Target, a DUF3240 family protein from Ferrovibrio sp.: MTTQQACLTLLVPKAFEEKLADILLANPVAASAGFTIRDINAYGANITYRTAMERVHGRVQGVEVVVIVQETEASAVLDEIKQAMPGRGVVYRLNTISDAGEI

Starting antibody Fv: VH: EVQLVQSGAEVKKPGSSVKVSCKASGYDFSLYALHWVRQAPGQGLEWIGYIYPYNDNTKYAQKFQGRVTLTSDKSTSTAYMELSSLRSEDTAVYYCARGLFALRGLDVWGQGTTVTVSS VL: DIQMTQSPSSLSASVGDRVTITCRASEHIDDDLSWYQQKPGKVPKLLIYNADELKEGVPSRFSGSGSGTDFTLTISSLQPEDVATYYCQHFDGQRLTFGQGTRLEIK

Predicted starting complex, target first:
């Protein structure tokens, strides 16, 4: 059976961007795969505000980080993030990828 | 529950070899480094090396290069450390420990295996 | 290889004392330093990683500080169960080095 590729998407408050990037670069799987980062703003009923400015604006500034790895690899990467960044508002999703490559 | 369970105590003669096993459970064995650390009686911790079972990559402390071999068996989730050309100063407790790349540290330790090298 | 030098090699302190143990790296290692506690007859236990971050479940009386080459482990109010040998450790992804250890005893 071929191991399935997956898109691991991590959403984290902007204050923790560098910490998350350092964790990914320290992990051989994530570092070899590479990752991309985009700035985001998060809105919604259940967001947690950490600063007075976030409470005033009703949004959390953050980053979206995308890592493409094999499904079995994603759980190990996530486990290390959970251990290194508990309670820091990291949200994730994992999606399967039907095809990926370089042209 | 993450656990590392090591093989039992060994008594060896100088010049022989020892092979210590470390069976992992409660996590994906292939995707974490497994380190080996020893502690001679009354002494501090001394790193031997690690294996990354995903691709069998190994790193050894310079002191042990040429005498130590680290291997793994993914089908049984078991790592092995073989130390050859034993000397009396190799008498120690040998630990396996799981490495976390993100923390750059050793978060779960085996119970230790006493190896005694004597005539 | 990087060398990690701990100081002092041993110390005695009274319950309730503030205890400080230091670790010096032979070259700049940013904050890539961990602290371990090994109680008599037990296996080592990770206390602190990244110089100042407490591992989950570690009592808050333990703290770490420092960056670069000079690092400190502090116990704010020593308890009887803190009798142990403490080790610093650096790992750069390739090679791992322990300090020689600091034995802590109660007066």
């Amino acid at each position: 059976m071929t191991t399935q590729q997956a898109c691991l998407t991590l959403l984290v408050p902007k204050a923790f961007e560098e910490k998350l990037a350092d964790i990914l670069l320290a992990n051989p799987v994530a570092a070899s795969a590479g990752f991309t980062i985009r700035d985001i703003n998060a809105y919604g009923a259940n967001i947690t505000y950490r600063t007075a400015m976030e409470r005033v604006h009703g949004r959390v500034q953050g980053v979206e980080v995308v890592v493409i790895v094999q499904e079995t690899e994603a759980s190990a990467v996530l486990d290390e993030i959970k251990q290194a960044m508990p309670g820091r508002g990291v949200v994730y999703r994992l999606n399967t990828i039907s095809d990926a490559g370089e042209i | 529950e993450v656990q590392l369970v090591q093989s039992g105590a060994e008594v060896k003669k100088p010049g022989s070899s020892v092979k210590v096993s470390c069976k992992a459970s409660g996590y994906d064995f292939s995707l974490y480094a497994l380190h080996w650390v020893r502690q001679a009686p009354g002494q501090g911790l001394e790193w031997i090396g690690y294996i990354y079972p995903y691709n069998d990559n190994t790193k050894y402390a310079q002191k042990f290069q040429g005498r130590v071999t680290l291997t793994s068996d993914k089908s049984t989730s078991t790592a092995y450390m073989e130390l050859s050309s034993l000397r009396s100063e190799d008498t120690a407790v040998y630990y396996c420990a799981r490495g976390l790349f993100a923390l750059r540290g050793l978060d779960v330790w085996g119970q230790g295996t006493t190896v005694t090298v004597s005539s | 290889d990087i060398q990690m030098t701990q100081s002092p090699s041993s110390l005695s302190a009274s319950v309730g004392d503030r205890v400080t143990i230091t670790c010096r790296a032979s070259e700049h290692i940013d904050d890539d330093l961990s602290w371990y506690q090994q109680k008599p007859g037990k296996v080592p236990k990770l206390l602190i990683y990244n110089a100042d971050e407490l591992k989950e479940g570690v009592p808050s009386r333990f703290s770490g500080s420092g960056s670069g080459t000079d690092f400190t482990l502090t116990i704010s109010s020593l308890q009887p169960e803190d009798v142990a040998t403490y080790y610093c450790q650096h790992f750069d992804g390739q090679r791992l080095t322990f300090g020689q250890g600091t034995r802590l005893e109660i007066k």

Numbering is sequential along each chain. Antibody residues are marked heavy or light, and all others belong to the target.

The site is mostly helical. At the start, heavy L31, Y32 and Y54 meet target E73, A76 and D79, while heavy Y52 rests on P28. Heavy residues 100 to 103 of CDR-H3 cover I23, N27, P28, E80, Q83 and A84. Light Y49 hydrogen bonds to the backbone of Q83 and A84, and light E53 forms salt bridges with K19 and R88.

All structures and binding changes here are computational predictions, not experimental observations. Each trial tests a mutation against the incumbent, the best design so far.

## Trial 1

Problem: What follows from heavy F101M, in CDR-H3?

Solution: The variant underperforms the incumbent in silico by a wide margin. The phenylalanine lies against N27, P28 and E80, with a backbone hydrogen bond to E80. Methionine leaves no reliable binding pose, suggesting that a flexible hydrophobic chain cannot replace the flat ring.

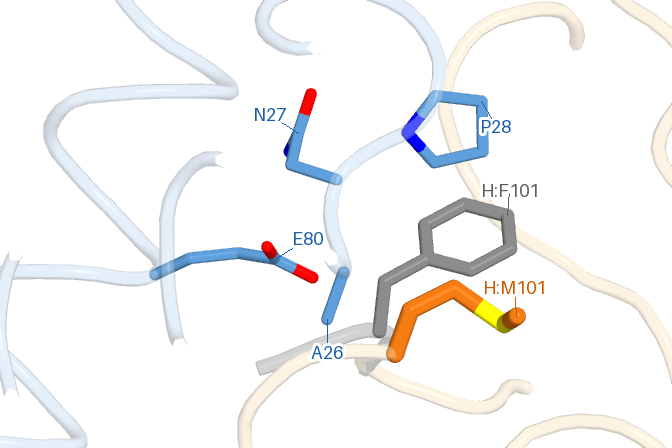
Heavy F101M, with the old side chain gray, the new one orange, and target A26, N27, P28 and E80 blue. Each close-up shows one of several predicted models, with close polar atoms joined by dashes; a bond that most other predictions lack is treated as absent in the text.

## Trial 2

Problem: How does heavy Y52I, in CDR-H2, fare?

Solution: In silico, it underperforms badly. Tyrosine rests on target P28, whereas the isoleucine variant cannot be placed with confidence. Aromatic rings often stack well on proline, and a branched aliphatic chain may lose that fit.

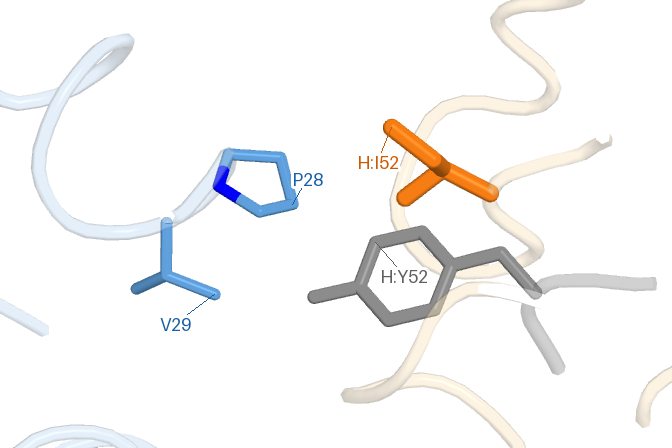
Heavy Y52I beside target P28 and V29.

## Trial 3

Problem: Heavy L100Q puts an amide in CDR-H3. What is the effect?

Solution: It underperforms in silico, so the starting design remains the incumbent. Leucine contacts E80, but with glutamine the binding geometry is uncertain. A nonpolar side chain may better suit the carbon stem of that glutamate.

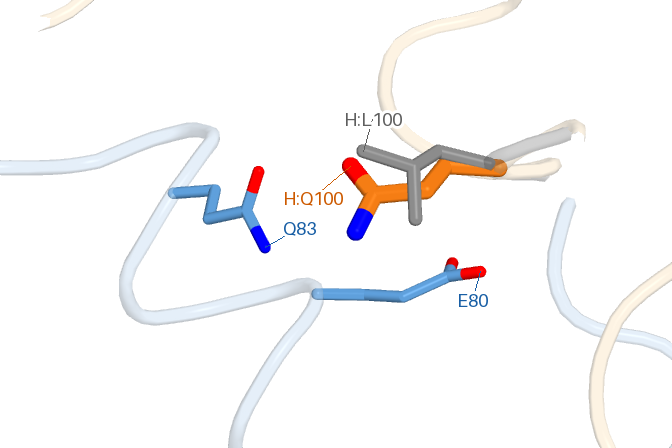
Heavy L100Q with target E80 and Q83.

## Trial 4

Problem: What happens when heavy D107V removes a charge from CDR-H3?

Solution: The variant far outperforms the incumbent in silico and replaces it. Aspartate only grazes Q83, and valine has no lasting target contact. Elsewhere, however, heavy R98 gains a salt bridge with D79. Removing the aspartate may free that arginine to pair with the target, or ease repulsion from an acidic surface.

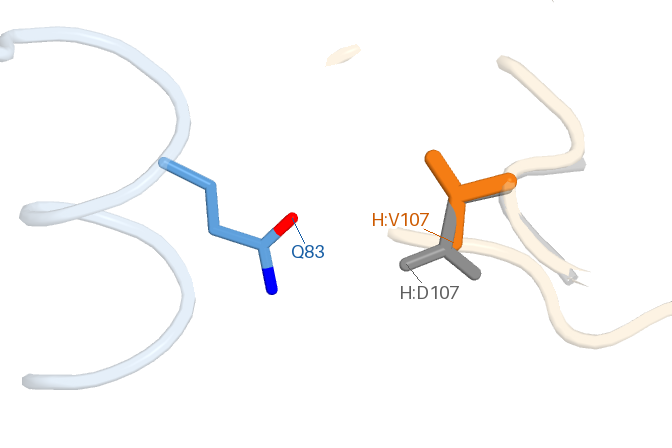
Heavy D107V near target Q83.

## Trial 5

Problem: Heavy F101H exchanges one CDR-H3 ring for another. How does it compare?

Solution: Histidine strongly underperforms in silico. Phenylalanine's contacts with N27, P28 and E80 give way to an unresolved pose. The smaller, more polar ring probably makes a poor match for this patch.

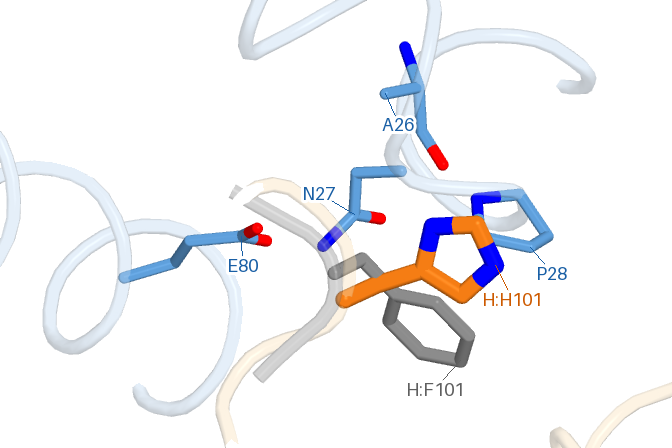
Heavy F101H with target A26, N27, P28 and E80.

## Trial 6

Problem: What does light K55Q do in CDR-L2?

Solution: It underperforms by a large margin in silico. Lysine merely brushes Q83, yet the glutamine variant has no dependable placement. So slight a contact does not explain the result, although the positive charge might matter near an acidic site.

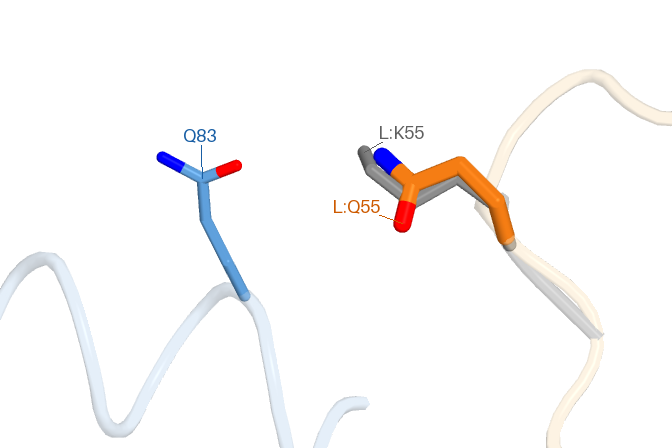
Light K55Q near target Q83, with the variant laid onto the earlier design's pose.

## Trial 7

Problem: Heavy A102L enlarges a CDR-H3 side chain. With what result?

Solution: The mutant severely underperforms in silico. Alanine nestles against I23 and E80, and its backbone hydrogen bonds to E80. No convincing pose emerges with leucine, which is probably too bulky for the space.

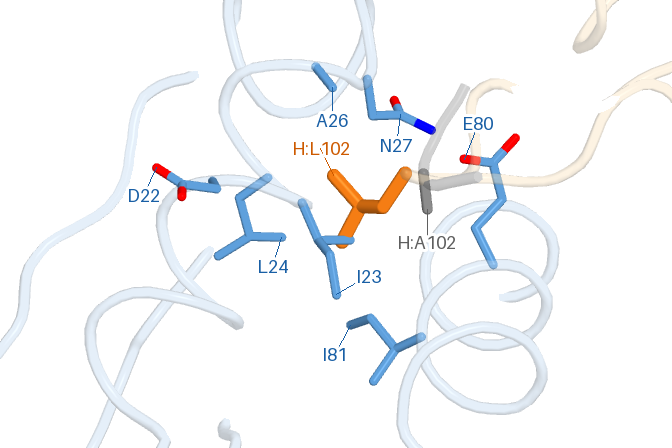
Heavy A102L, overlaid on the earlier design's pose, among target residues including I23, A26, N27, E80 and I81.

## Trial 8

Problem: How does the design respond to a positive charge in CDR-H3, from heavy L100R?

Solution: It greatly underperforms in silico. The incumbent's leucine lies against E80 and Q83, while the arginine variant cannot be positioned reliably despite the nearby acids. Together with the glutamine result, this suggests that the position calls for nonpolar packing.

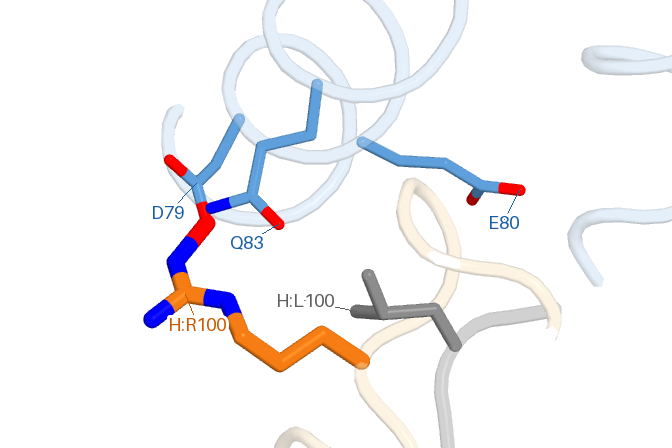
Heavy L100R beside target D79, E80 and Q83.

## Trial 9

Problem: Heavy A102G removes a methyl group from CDR-H3. What follows?

Solution: In silico, glycine underperforms sharply. Alanine's fit against I23 and E80 is replaced by an uncertain pose. The methyl may fill a small hollow, and glycine may also loosen the backbone that bonds to E80.

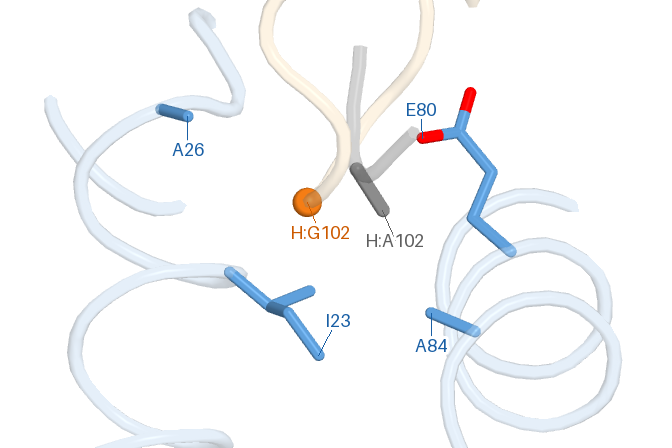
Heavy A102G with target I23, A26, E80 and A84.

## Trial 10

Problem: What comes of light L96I, in CDR-L3?

Solution: It outperforms the incumbent in silico and is carried forward alongside heavy D107V. Neither leucine nor isoleucine touches the target consistently, so the contacts do not explain the gain. An indirect effect on loop packing is possible.

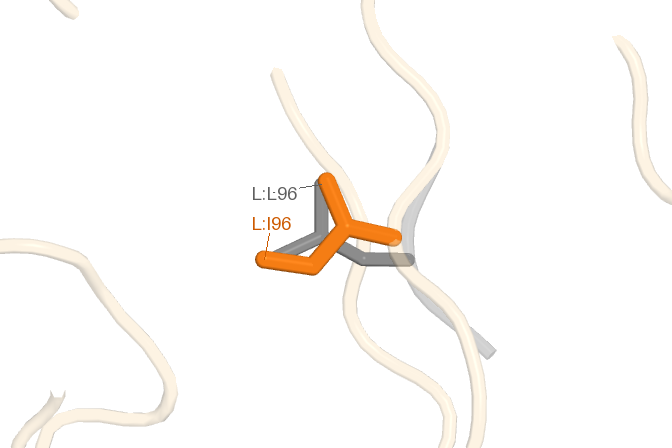
Light L96I, with no target residue close enough to be drawn.

## Trial 11

Problem: Heavy Y52F removes a hydroxyl from CDR-H2. How does it fare?

Solution: The variant outperforms in silico and becomes the incumbent. The ring keeps its contact with P28 and now reaches V29, while heavy Y54 gains packing against V29 and E73. A ring without the polar hydroxyl plausibly settles better on the nonpolar proline and valine.

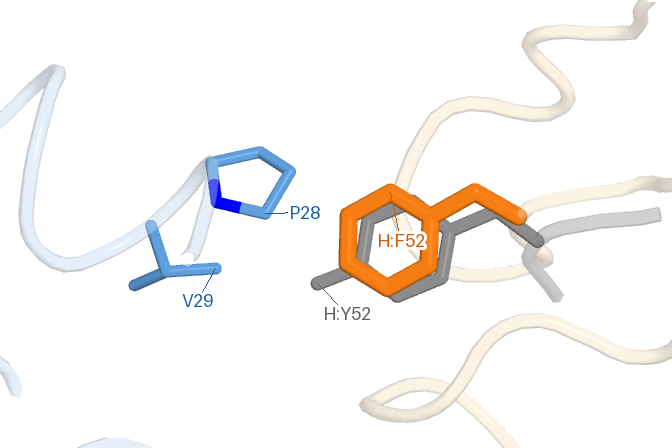
Heavy Y52F beside target P28 and V29.

## Trial 12

Problem: At the same position, what is the effect of heavy F52G?

Solution: By a wide margin, it underperforms in silico. Glycine has no side chain to cover P28 and V29, and the complex has no trustworthy pose. Across the residues tried here, an aromatic ring appears to be the important feature.

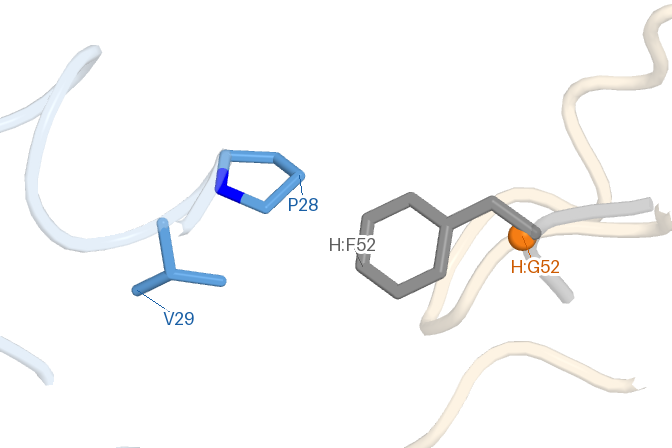
Heavy F52G with target P28 and V29.

## Trial 13

Problem: Heavy A102K brings a long, basic side chain into CDR-H3. What happens?

Solution: Lysine underperforms drastically in silico. Where alanine sits against I23 and E80, it yields no well-defined arrangement. Any attraction to E80 is probably outweighed by crowding and the cost of burying a charge.

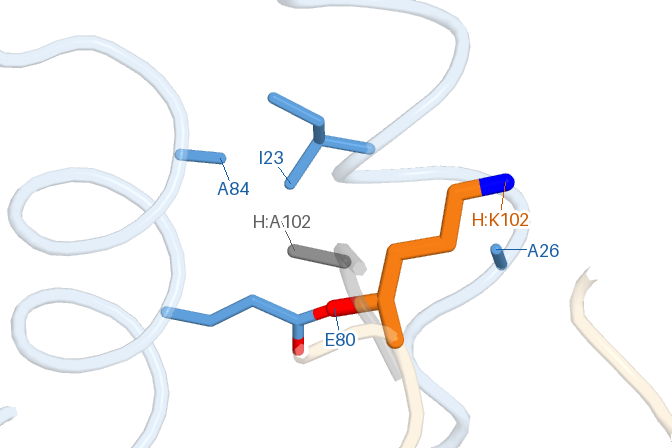
Heavy A102K among target I23, A26, E80 and A84.

## Trial 14

Problem: How does heavy A102G fare now that the incumbent also carries light L96I + heavy Y52F?

Solution: Again it greatly underperforms in silico. Alanine still contacts I23 and E80 in the incumbent, and the glycine variant still lacks a reliable pose. With leucine and lysine also disfavored, the position seems to have a narrow size tolerance.

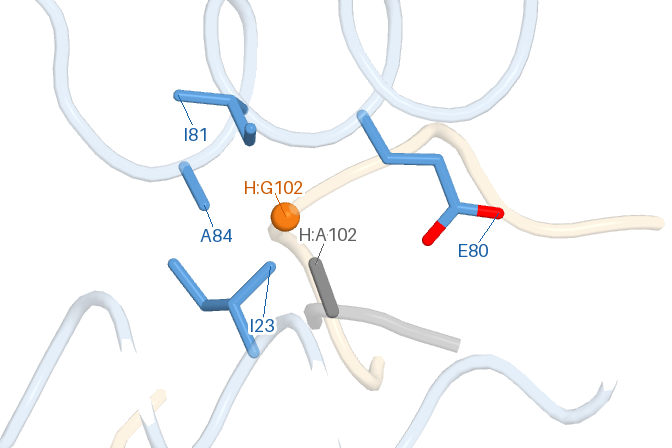
Heavy A102G, superimposed on the earlier design's pose, with target I23, E80, I81 and A84.

## Trial 15

Problem: What does heavy L31T do in CDR-H1?

Solution: The mutant underperforms heavily in silico. Leucine spans T72, E73 and A76, but threonine reaches only A76, and heavy Y32 loses its packing against E80. The shorter, more polar side chain apparently covers too little of this helix.

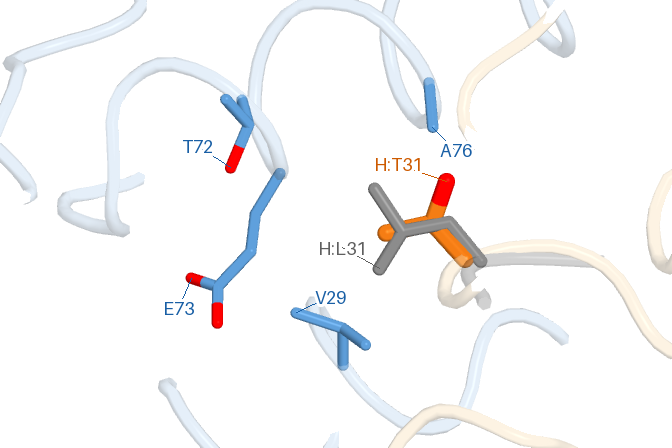
Heavy L31T with target V29, T72, E73 and A76.

## Trial 16

Problem: Heavy D28V removes an acid from CDR-H1. What is the outcome?

Solution: It roughly matches the incumbent in silico and is not kept. Aspartate only skims T72, and valine makes no persistent target contact. The position seems peripheral, and removing a negative charge evidently does not help everywhere.

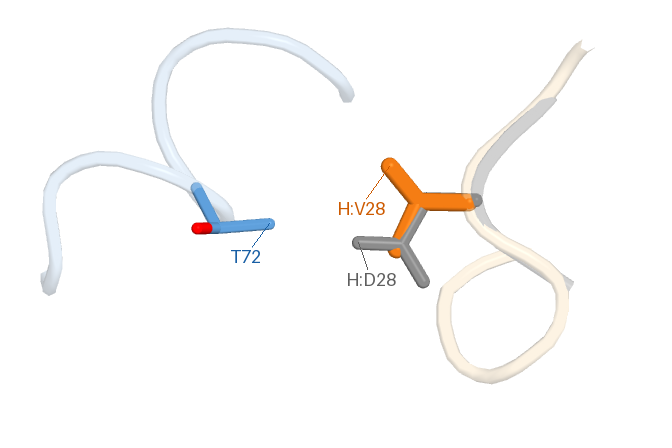
Heavy D28V near target T72.

## Trial 17

Problem: How does heavy L103V, which shortens a CDR-H3 side chain, compare?

Solution: Valine far underperforms leucine in silico. Both contact Q83 and A84, but the surroundings change. Heavy Y32 shifts its packing from E80 to D79, heavy Y54 stops packing against E73, and light E53 loses its salt bridge with K19. Leucine's reach may hold the antibody at an angle that suits the rest of the interface.

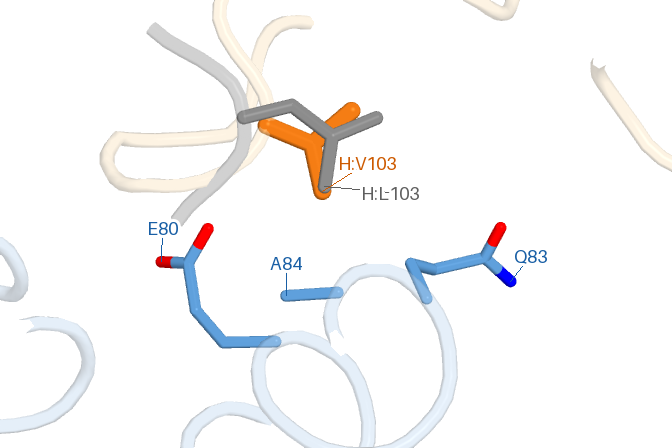
Heavy L103V beside target E80, Q83 and A84.

## Trial 18

Problem: Heavy F101Y adds a hydroxyl in CDR-H3. What results?

Solution: In silico, the variant underperforms severely. Tyrosine keeps the contacts with A26, N27, P28 and E80, including the backbone hydrogen bond, while heavy Y54 loses touch with V29. These contacts hardly explain so large a drop, though the hydroxyl may be awkward to bury here.

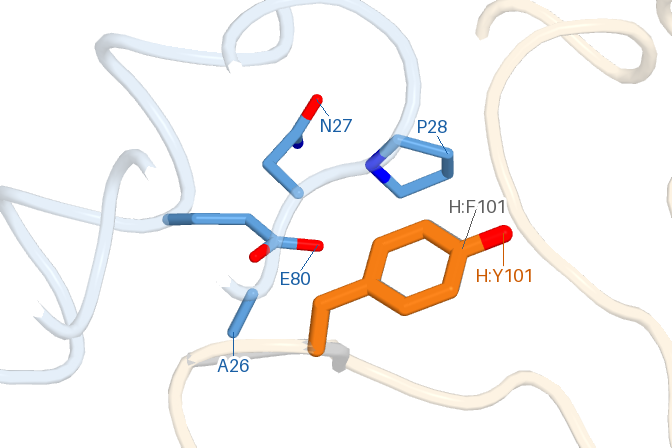
Heavy F101Y with target A26, N27, P28 and E80.

## The final design

The overall best carries heavy Y52F + heavy D107V + light L96I. It far outperforms the starting design in silico, and its interface is predicted with confidence.

Final sequences: VH: EVQLVQSGAEVKKPGSSVKVSCKASGYDFSLYALHWVRQAPGQGLEWIGYIFPYNDNTKYAQKFQGRVTLTSDKSTSTAYMELSSLRSEDTAVYYCARGLFALRGLVVWGQGTTVTVSS VL: DIQMTQSPSSLSASVGDRVTITCRASEHIDDDLSWYQQKPGKVPKLLIYNADELKEGVPSRFSGSGSGTDFTLTISSLQPEDVATYYCQHFDGQRITFGQGTRLEIK

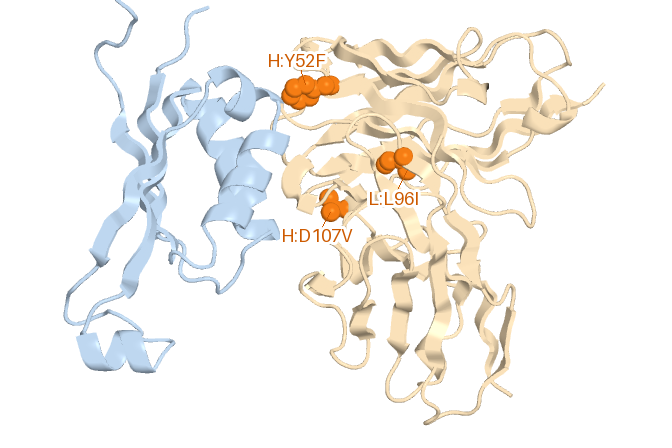
The final complex, with the target pale blue, the binder pale orange, and the side chains that differ from the start as orange spheres.

## What this target wants

The predictions favor a closely fitted, nonpolar CDR-H3. That means leucine at heavy 100 against E80 and Q83, phenylalanine at heavy 101 over A26, N27 and P28, alanine at heavy 102 against I23, and leucine at heavy 103 on Q83 and A84. The backbone of heavy 101 and 102 supplies hydrogen bonds to E80. Beside this loop, they favor an aromatic ring at heavy 52, preferably phenylalanine, for P28 and V29, and the reach of leucine at heavy 31 across T72, E73 and A76.

Polar contacts complete the modelled interface. Heavy Y32 and R98 engage D79, heavy Y54 bonds to E73, light Y49 bonds to the backbone of A84, and light E53 pairs with K19 and R88, although no trial mutates these residues. Where direct contact is slight or absent, the predictions prefer valine to aspartate at heavy 107, isoleucine to leucine at light 96, and lysine to glutamine at light 55.

They argue against resizing heavy 102, shortening heavy 31 or 103, removing the ring at heavy 52 or 101, and adding polarity at heavy 100 or 101. Even beside the acidic E80, a positive charge at heavy 100 or 102 is predicted to serve far less well than a nonpolar side chain that fits.